# Fitting a helical minibinder to MazF

This site on the mRNA interferase MazF, from Bacillota, mixes exposed aromatic rings with charged side chains across strands and loops. A binder has to cover the greasy patches without leaving charges stranded beside them.

Target sequence: MKSKNYYKEYKRGQVVYVDFGWKPNGVQGFIRPAVVVSADASNHCRAPQVTVCPLSSKLKDIKVHVKINPLDVNGLHLHKISDFMPEDMQTVSKSAIRGHIGYITVASNVMEEIDKSLITQLSLWETAKKLVREELLHGESKEEKIC

Starting binder, 94 residues: GGLSEEERLHEELRRLEDELEAAARRGDARRAAEILERAYEIDEDSTDYLLNIHLGRFASDDFFREAIRLAERLGAPRAAEMLRRVFRAKRARQ

Predicted structure:
């Protein structure tokens, strides 16, 4: 008998409720909305995990945070204006996803701000500049798909 | 020994989620309002999840109206406000 494990597909920019469980010492716990930031190729039907960044309604004046207004999310919309927190990026089991909220709207620049936030958080600006310069000199690109 | 306070509250919230789903299915607006009041006391953002996922898609308009009335009567004006917002959004999408 063959066993097949299929999981729900998620898209980058999708906003979901995630049960982060109980976490001591200031790590995000309980159920919170979060943005899927992993690539669509990584979120496919055979992958058991996704990478997300939580949203917090406790707003802080932190430069790397991105403000997400309720209407920036299509669908059910967010309840409150929230901070996107790239410093709390987590890979979670798809079983921890408790519900779908919507998608970051394409009508705004919010996903671009999220992308900049991630590049900044991971200290990738100089590497990204170097890779763009190398691509302009040589014209190469590569893509990997998983499912 | 035993579970920490936060761990106990998280486990209680998971039980409340199951109870809310059951109450919504049988139309028990009083029990739903009691559950939401307790969930709010534990964690406001988790209560937003309960409202949007378990009530916003499935509960009838009459269920929402009764749950709002009961939340106000139980002294939970924040839960009543959250219920009104979700109900209004539900009505707007129909």
């Amino acid at each position: 008998m063959k066993s097949k494990n299929y999981y729900k597909e998620y898209k980058r920019g999708q906003v979901v409720y995630v049960d982060f469980g109980w976490k001591p010492n200031g790590v995000q716990g309980f159920i919170r909305p979060a943005v899927v930031v992993s690539a669509d190729a990584s979120n496919h039907c055979r992958a058991p995990q996704v990478t997300v960044c939580p949203l917090s309604s406790k707003l802080k004046d932190i430069k790397v945070h991105v403000k997400i207004n309720p209407l920036d999310v299509n669908g059910l919309h967010l309840h409150k204006i929230s901070d996107f927190m790239p410093e709390d990026m987590q890979t979670v089991s798809k079983s921890a996803i408790r519900g779908h909220i919507g998608y970051i709207t394409v009508a705004s620049n919010v996903m671009e701000e999220i992308d900049k936030s991630l590049i900044t958080q991971l200290s990738l600006w100089e590497t990204a500049k170097k890779l763009v310069r190398e691509e302009l000199l040589h014209g190469e690109s590569k893509e990997e798909k998983i499912c | 020994g035993g579970l920490s306070e936060e761990e106990r509250l998280h486990e209680e919230l998971r039980r409340l989620e199951d109870e809310l789903e059951a109450a919504a299915r049988r139309g028990d607006a009083r029990r739903a309002a009691e559950i939401l009041e307790r969930a709010y006391e534990i964690d406001e953002d988790s209560t937003d999840y309960l409202l949007n996922i378990h009530l916003g898609r499935f509960a009838s308009d009459d269920f929402f109206r009764e749950a709002i009335r009961l939340a106000e009567r139980l002294g939970a004006p924040r839960a009543a406000e959250m219920l009104r917002r979700v109900f209004r959004a539900k009505r707007a999408r129909q």

Every structure and effect here is a computed prediction, and no binding has been measured. Each step edits the binder's running best, and only improvements carry forward.

## Helix 3 against the target's strands

Step 1 makes E6D and D48A, which are predicted to favor complex formation relative to the starting design. Both carry forward. In helix 3, binder Asp48 hydrogen-bonds to target Tyr17 and His79, whereas Ala48 simply rests against His79. Binder Asp6, like Glu6, only grazes the target. Removing a partly buried charge at position 48 may help, though neither edit is isolated.

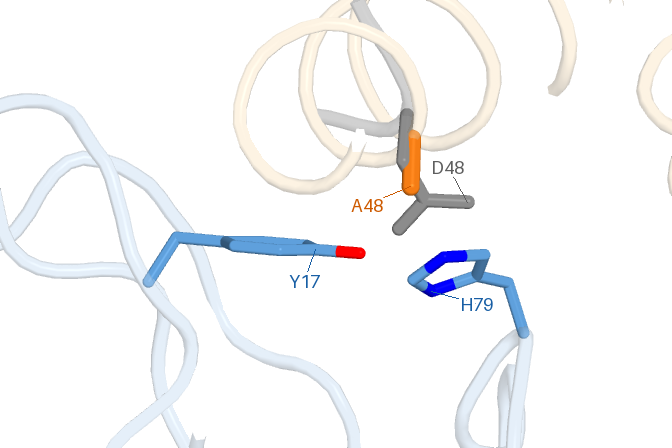
D48A beside target Tyr17 and His79, with the old side chain gray, the new one orange and target residues blue. Throughout, dashed lines are the polar contacts of just the one model drawn; the description keeps to bonds found in a majority of the models.

Step 2 makes E7I and Y49E, and the modelled complex seems far more loosely bound. Binder Glu7 lies against target Trp22, and binder Tyr49 against target Tyr17, Ile31 and Arg98. The variant cannot be placed reliably, so its contacts are unknown. Swapping a ring for a carboxylate on that largely nonpolar patch is a plausible cause.

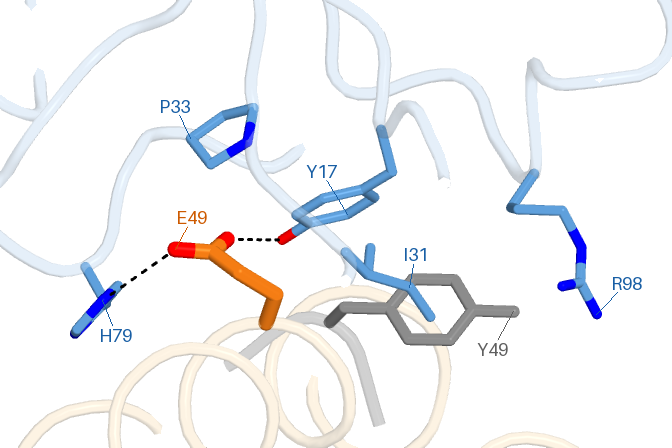
Y49E with target Tyr17, Ile31, Pro33, His79 and Arg98.

Step 3 makes E44N and A48W, and the predicted complex appears less stable than the running best. Binder Asn44 gives up Glu44's salt bridge to target Lys80 and hydrogen bond to target His79. Binder Trp48 lies against His79 as alanine does, so its bulk finds no new partner.

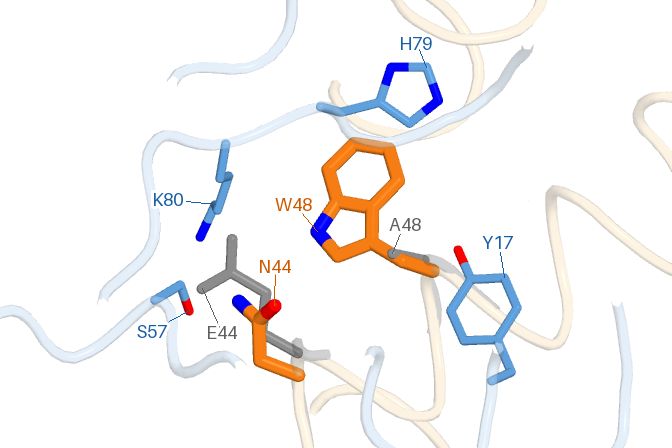
E44N and A48W with target Tyr17, Ser57, His79 and Lys80.

## Helix 1 and the surface around target Trp22

Step 4 makes L3M and D6S, which are predicted to favor complex formation. Both carry forward. Binder position 3 has no lasting target contact with either residue. Binder Ser6 turns a glancing touch into a hydrogen bond to the backbone of target Lys23, suggesting that a small hydroxyl suits this loop.

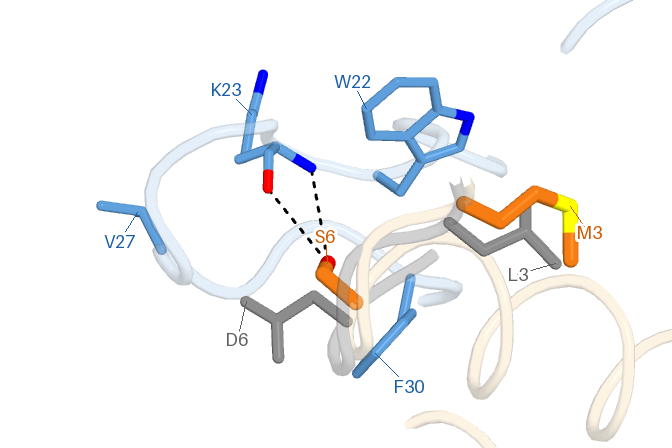
D6S and L3M with target Trp22, Lys23, Val27 and Phe30.

Step 5 makes R14K, D43N and V86A, and the modelled complex seems more tightly bound. All three carry forward. Binder Lys14 loses Arg14's salt bridge to target Asp19, but also its repulsive closeness to target Arg98. Binder loop residue Asn43 stays against target Phe30 without Asp43's salt bridge to target Arg32. Position 86 makes no steady contact, and binder Ser6 now bonds to target Trp22. Relief of repulsion may outweigh the lost bridges, but credit cannot be assigned.

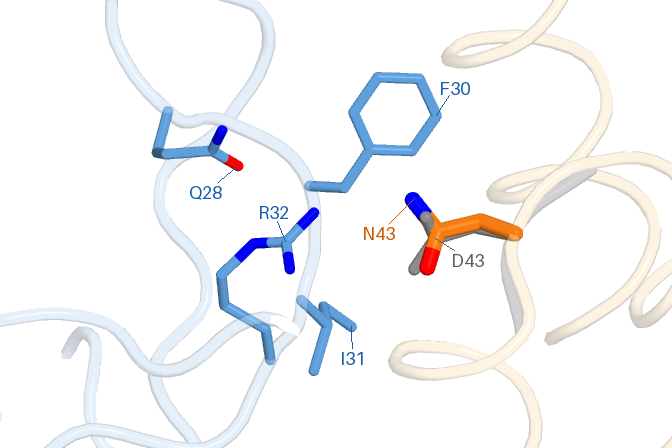
D43N with target Gln28, Phe30, Ile31 and Arg32.

Step 6 makes H10Y and G56A, and the predicted complex appears about as stable as the running best, so neither is kept. Binder Tyr10 covers target Gly21, Trp22 and Phe30 as histidine does, and adds packing and a hydrogen bond with target Asp19. That bond may merely replace one to water. Binder position 56 makes no steady contact.

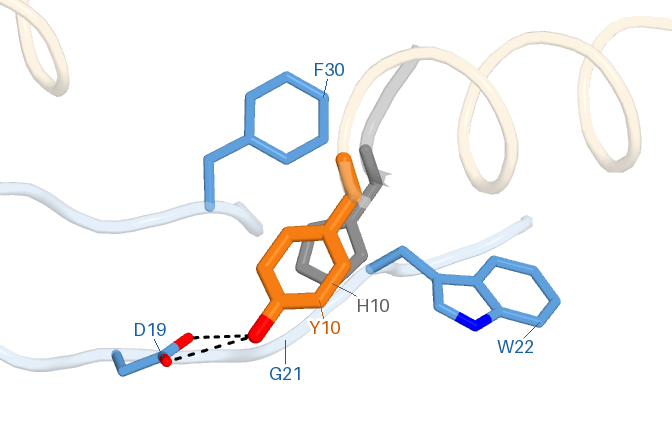
H10Y with target Asp19, Gly21, Trp22 and Phe30.

## Polar contacts near target Arg32 and Trp22

Step 7 makes E7K, D45S and R85L, which are predicted to disfavor complex formation. Binder Lys7 still lies on target Trp22. Binder Asp45 forms a salt bridge with target Arg32 and hydrogen bonds with target Ser57 and His79, while Ser45 bonds only to the target's Ile31 backbone. In helix 5, binder Leu85 loses Arg85's bonds to the backbone of target Leu76 and His77. Either polar loss could be responsible.

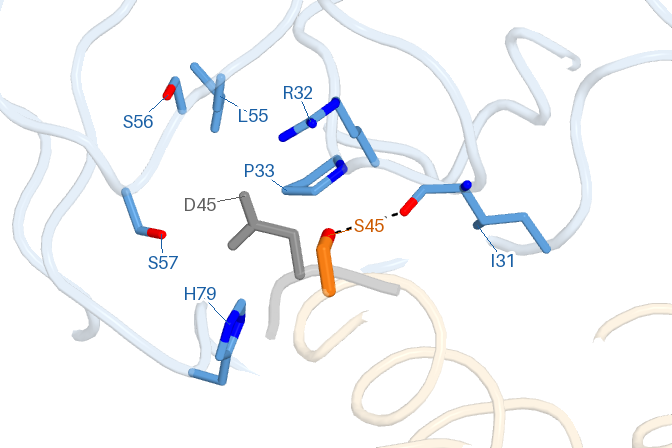
D45S with target Ile31, Arg32, Pro33, Leu55, Ser56, Ser57 and His79.

Step 8 makes S6F and E7R, and the modelled complex seems more loosely bound. Binder Phe6 only brushes the target loop and cannot supply serine's hydrogen bond to target Trp22. Binder Arg7 keeps its place against that ring. Both variants with a positive charge at position 7 fare worse, though each has other edits.

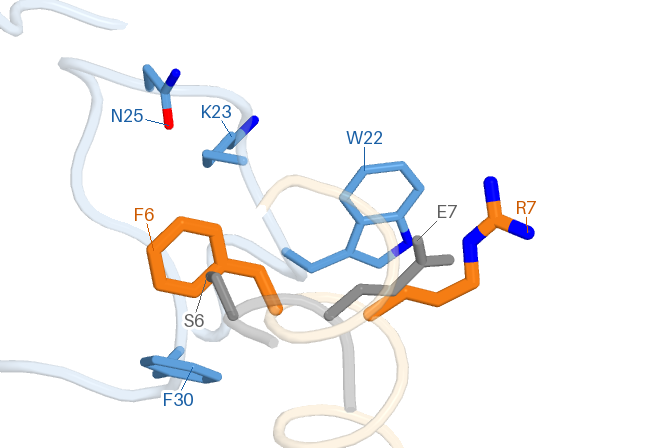
S6F and E7R with target Trp22, Lys23, Asn25 and Phe30.

## Helix 1 and positions outside the contact surface

Step 9 makes E5R, S6D and H10Y, and the predicted complex appears about as stable as the running best, which stays. Binder Asp6 loses the bond to target Trp22, while binder Tyr10 gains one to target Asp19. These may cancel, or both may matter little. Binder position 5 has no lasting contact.

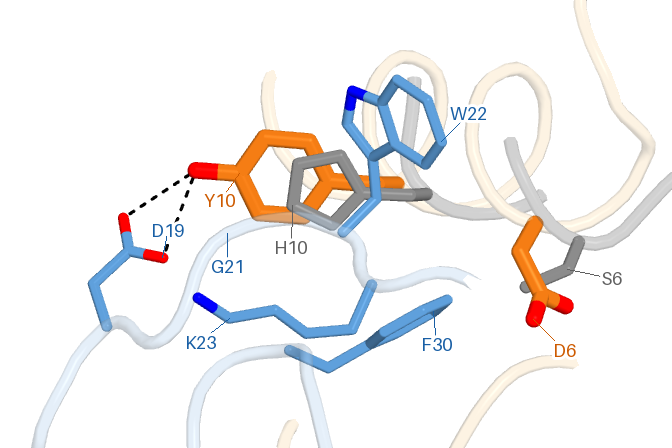
H10Y and S6D with target Asp19, Gly21, Trp22, Lys23 and Phe30.

Step 10 makes H10Y and R26S, which are predicted to leave complex formation essentially unaffected and are dropped. Binder Tyr10 again reaches target Asp19, and binder position 26 makes no steady contact. Binder Ser6 shifts its bond from target Trp22 to the Lys23 backbone, so its partner appears flexible.

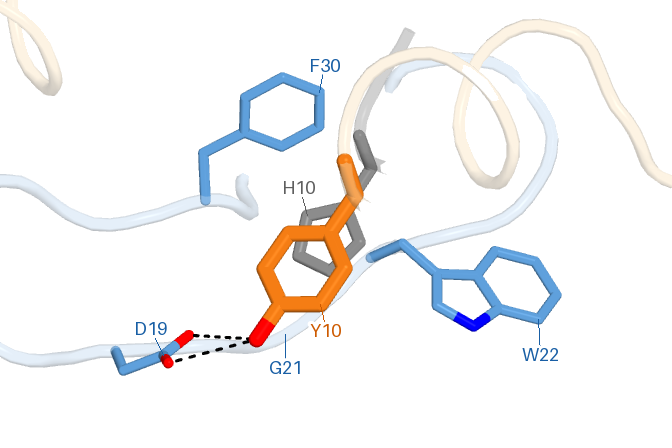
H10Y with target Asp19, Gly21, Trp22 and Phe30.

Step 11 makes E5R and F58Y, and the modelled complex seems more loosely bound. Neither binder position holds a target contact before or after, so contacts offer no explanation. Because E5R is tolerated in step 9, suspicion leans toward F58Y in helix 3.

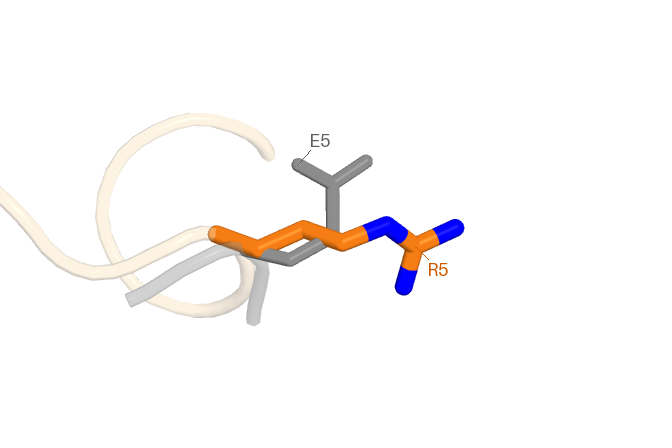
E5R, with no target residue near enough to draw.

Step 12 makes L9E, H10Y and E21K, and the predicted complex appears about as stable as the running best, so none is kept. Binder Glu9 settles against target Phe30, which Leu9 only skims, and binder Tyr10 bonds to target Asp19. Binder position 21 has no steady contact. The binder's Asp45 loses its bond to target His79, perhaps offsetting the additions.

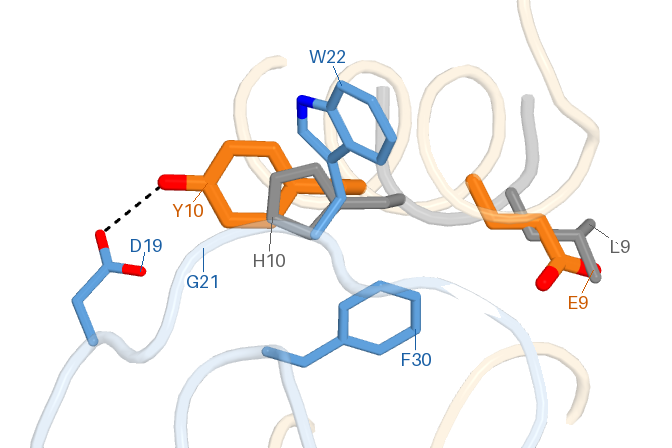
H10Y and L9E with target Asp19, Gly21, Trp22 and Phe30.

Step 13 makes S6D and F58Y, which are predicted to disfavor complex formation. Binder Asp6 again forfeits the bond to target Trp22, and binder Tyr58 still has no lasting contact. F58Y is shared with the weaker variant of step 11, so it may disturb the binder's own packing.

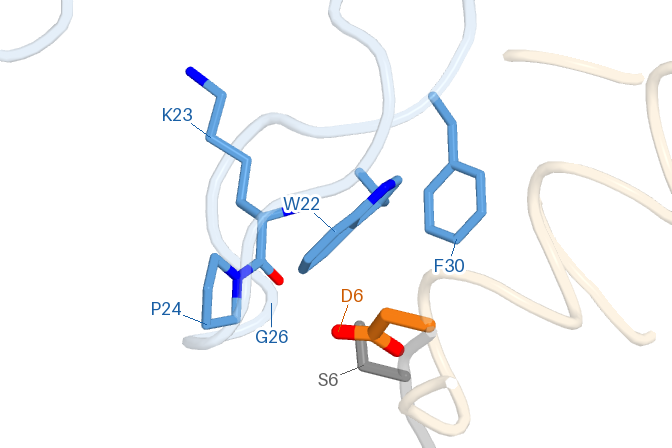
S6D with target Trp22, Lys23, Pro24, Gly26 and Phe30.

## Helices 1 to 3 and the wider interface

Step 14 makes L9F, L13F and E44S, and the modelled complex seems far more loosely bound. Binder Phe9 skims target Phe30 and binder Phe13 lies against it, much as the leucines do. Binder Ser44 loses Glu44's packing and salt bridge with target Lys80. The same bridge disappears in step 3, suggesting that it matters, though the added rings may also crowd helix 1.

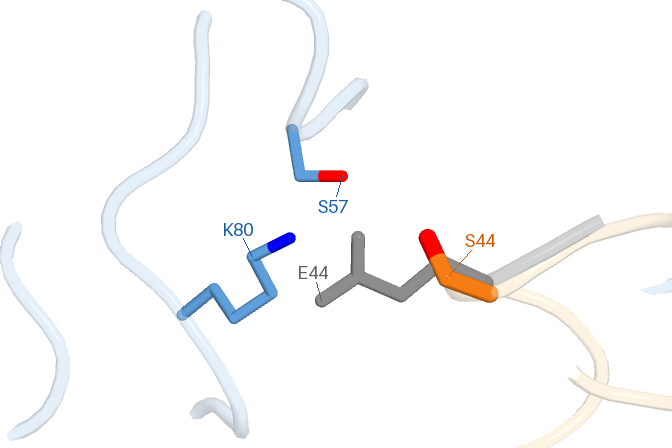
E44S with target Ser57 and Lys80.

Step 15 makes A29P and R38E, and the predicted complex appears less stable than the running best. Both sit in binder helix 2, without steady target contacts. Elsewhere, some hydrogen bonds form while others break, including binder Arg57's to the target's Arg98 backbone. Proline or the charge reversal may shift the fold, but the cause is unclear.

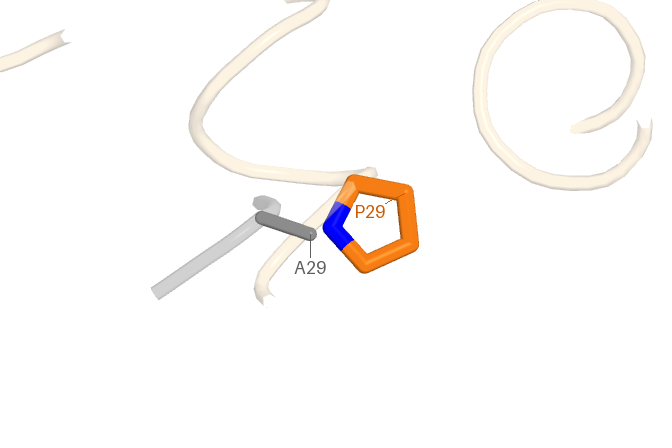
A29P, with no target residue near enough to draw.

Step 16 makes K14F and Y49F, which are predicted to strongly disfavor complex formation. Binder Phe14 puts a nonpolar ring against target Asp19, where lysine makes no steady contact. Binder Phe49 still covers target Tyr17, Ile31 and Arg98 but loses tyrosine's hydrogen bond to Arg98. Either change could leave a target charge poorly satisfied.

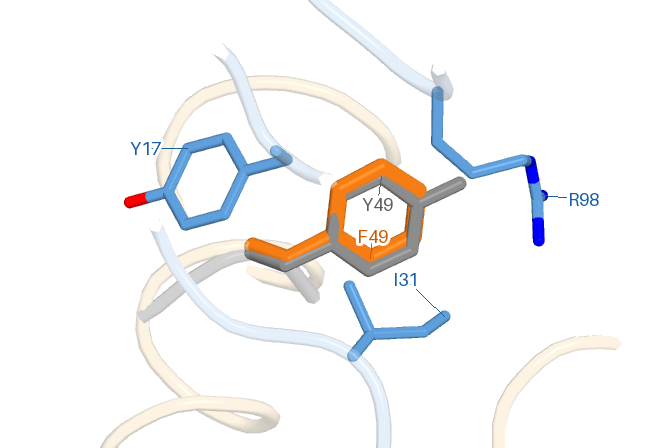
Y49F with target Tyr17, Ile31 and Arg98.

## The complete interface

The overall best is the step 5 design, carrying L3M, E6S, R14K, D43N, D48A and V86A. It is predicted to bind far better than the start, with a confidently modelled interface.

Final binder: GGMSESERLHEELKRLEDELEAAARRGDARRAAEILERAYEINEDSTAYLLNIHLGRFASDDFFREAIRLAERLGAPRAAEMLRRAFRAKRARQ

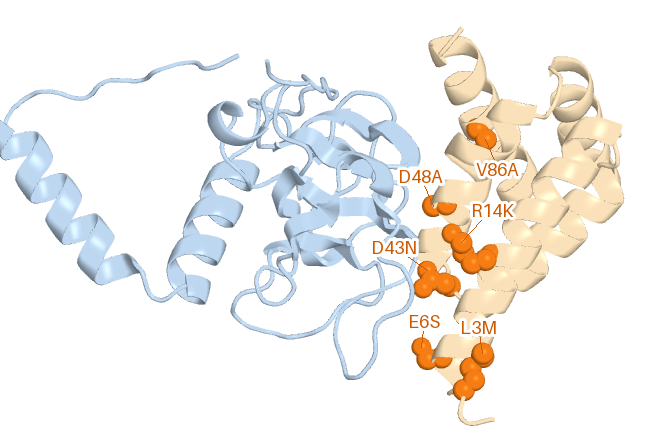
The final complex, with the target pale blue, the binder pale orange and side chains that differ from the start as orange spheres.

Because edits always come in groups, these preferences are inferences. The predictions favor a helix 3 with acidic side chains at positions 44 and 45, facing target Lys80 and Arg32. They favor small, neutral Ala48 against target His79, and Tyr49, whose ring covers target Tyr17 and Ile31 while its hydroxyl reaches target Arg98. Binder Arg85 supplies hydrogen bonds to the target backbone at Leu76 and His77.

Along helix 1, they favor a small hydroxyl at position 6, Glu7 against target Trp22, histidine or tyrosine at position 10, and Leu13 on target Phe30. Binder Glu17 pairs with target Arg98 in the best design.

The predictions argue against removing the acids at binder positions 44 and 45 or replacing Tyr49. More tentatively, they discourage aromatic bulk at 6, 14 or 48, positive charge at 7, tyrosine at 58 and proline at 29.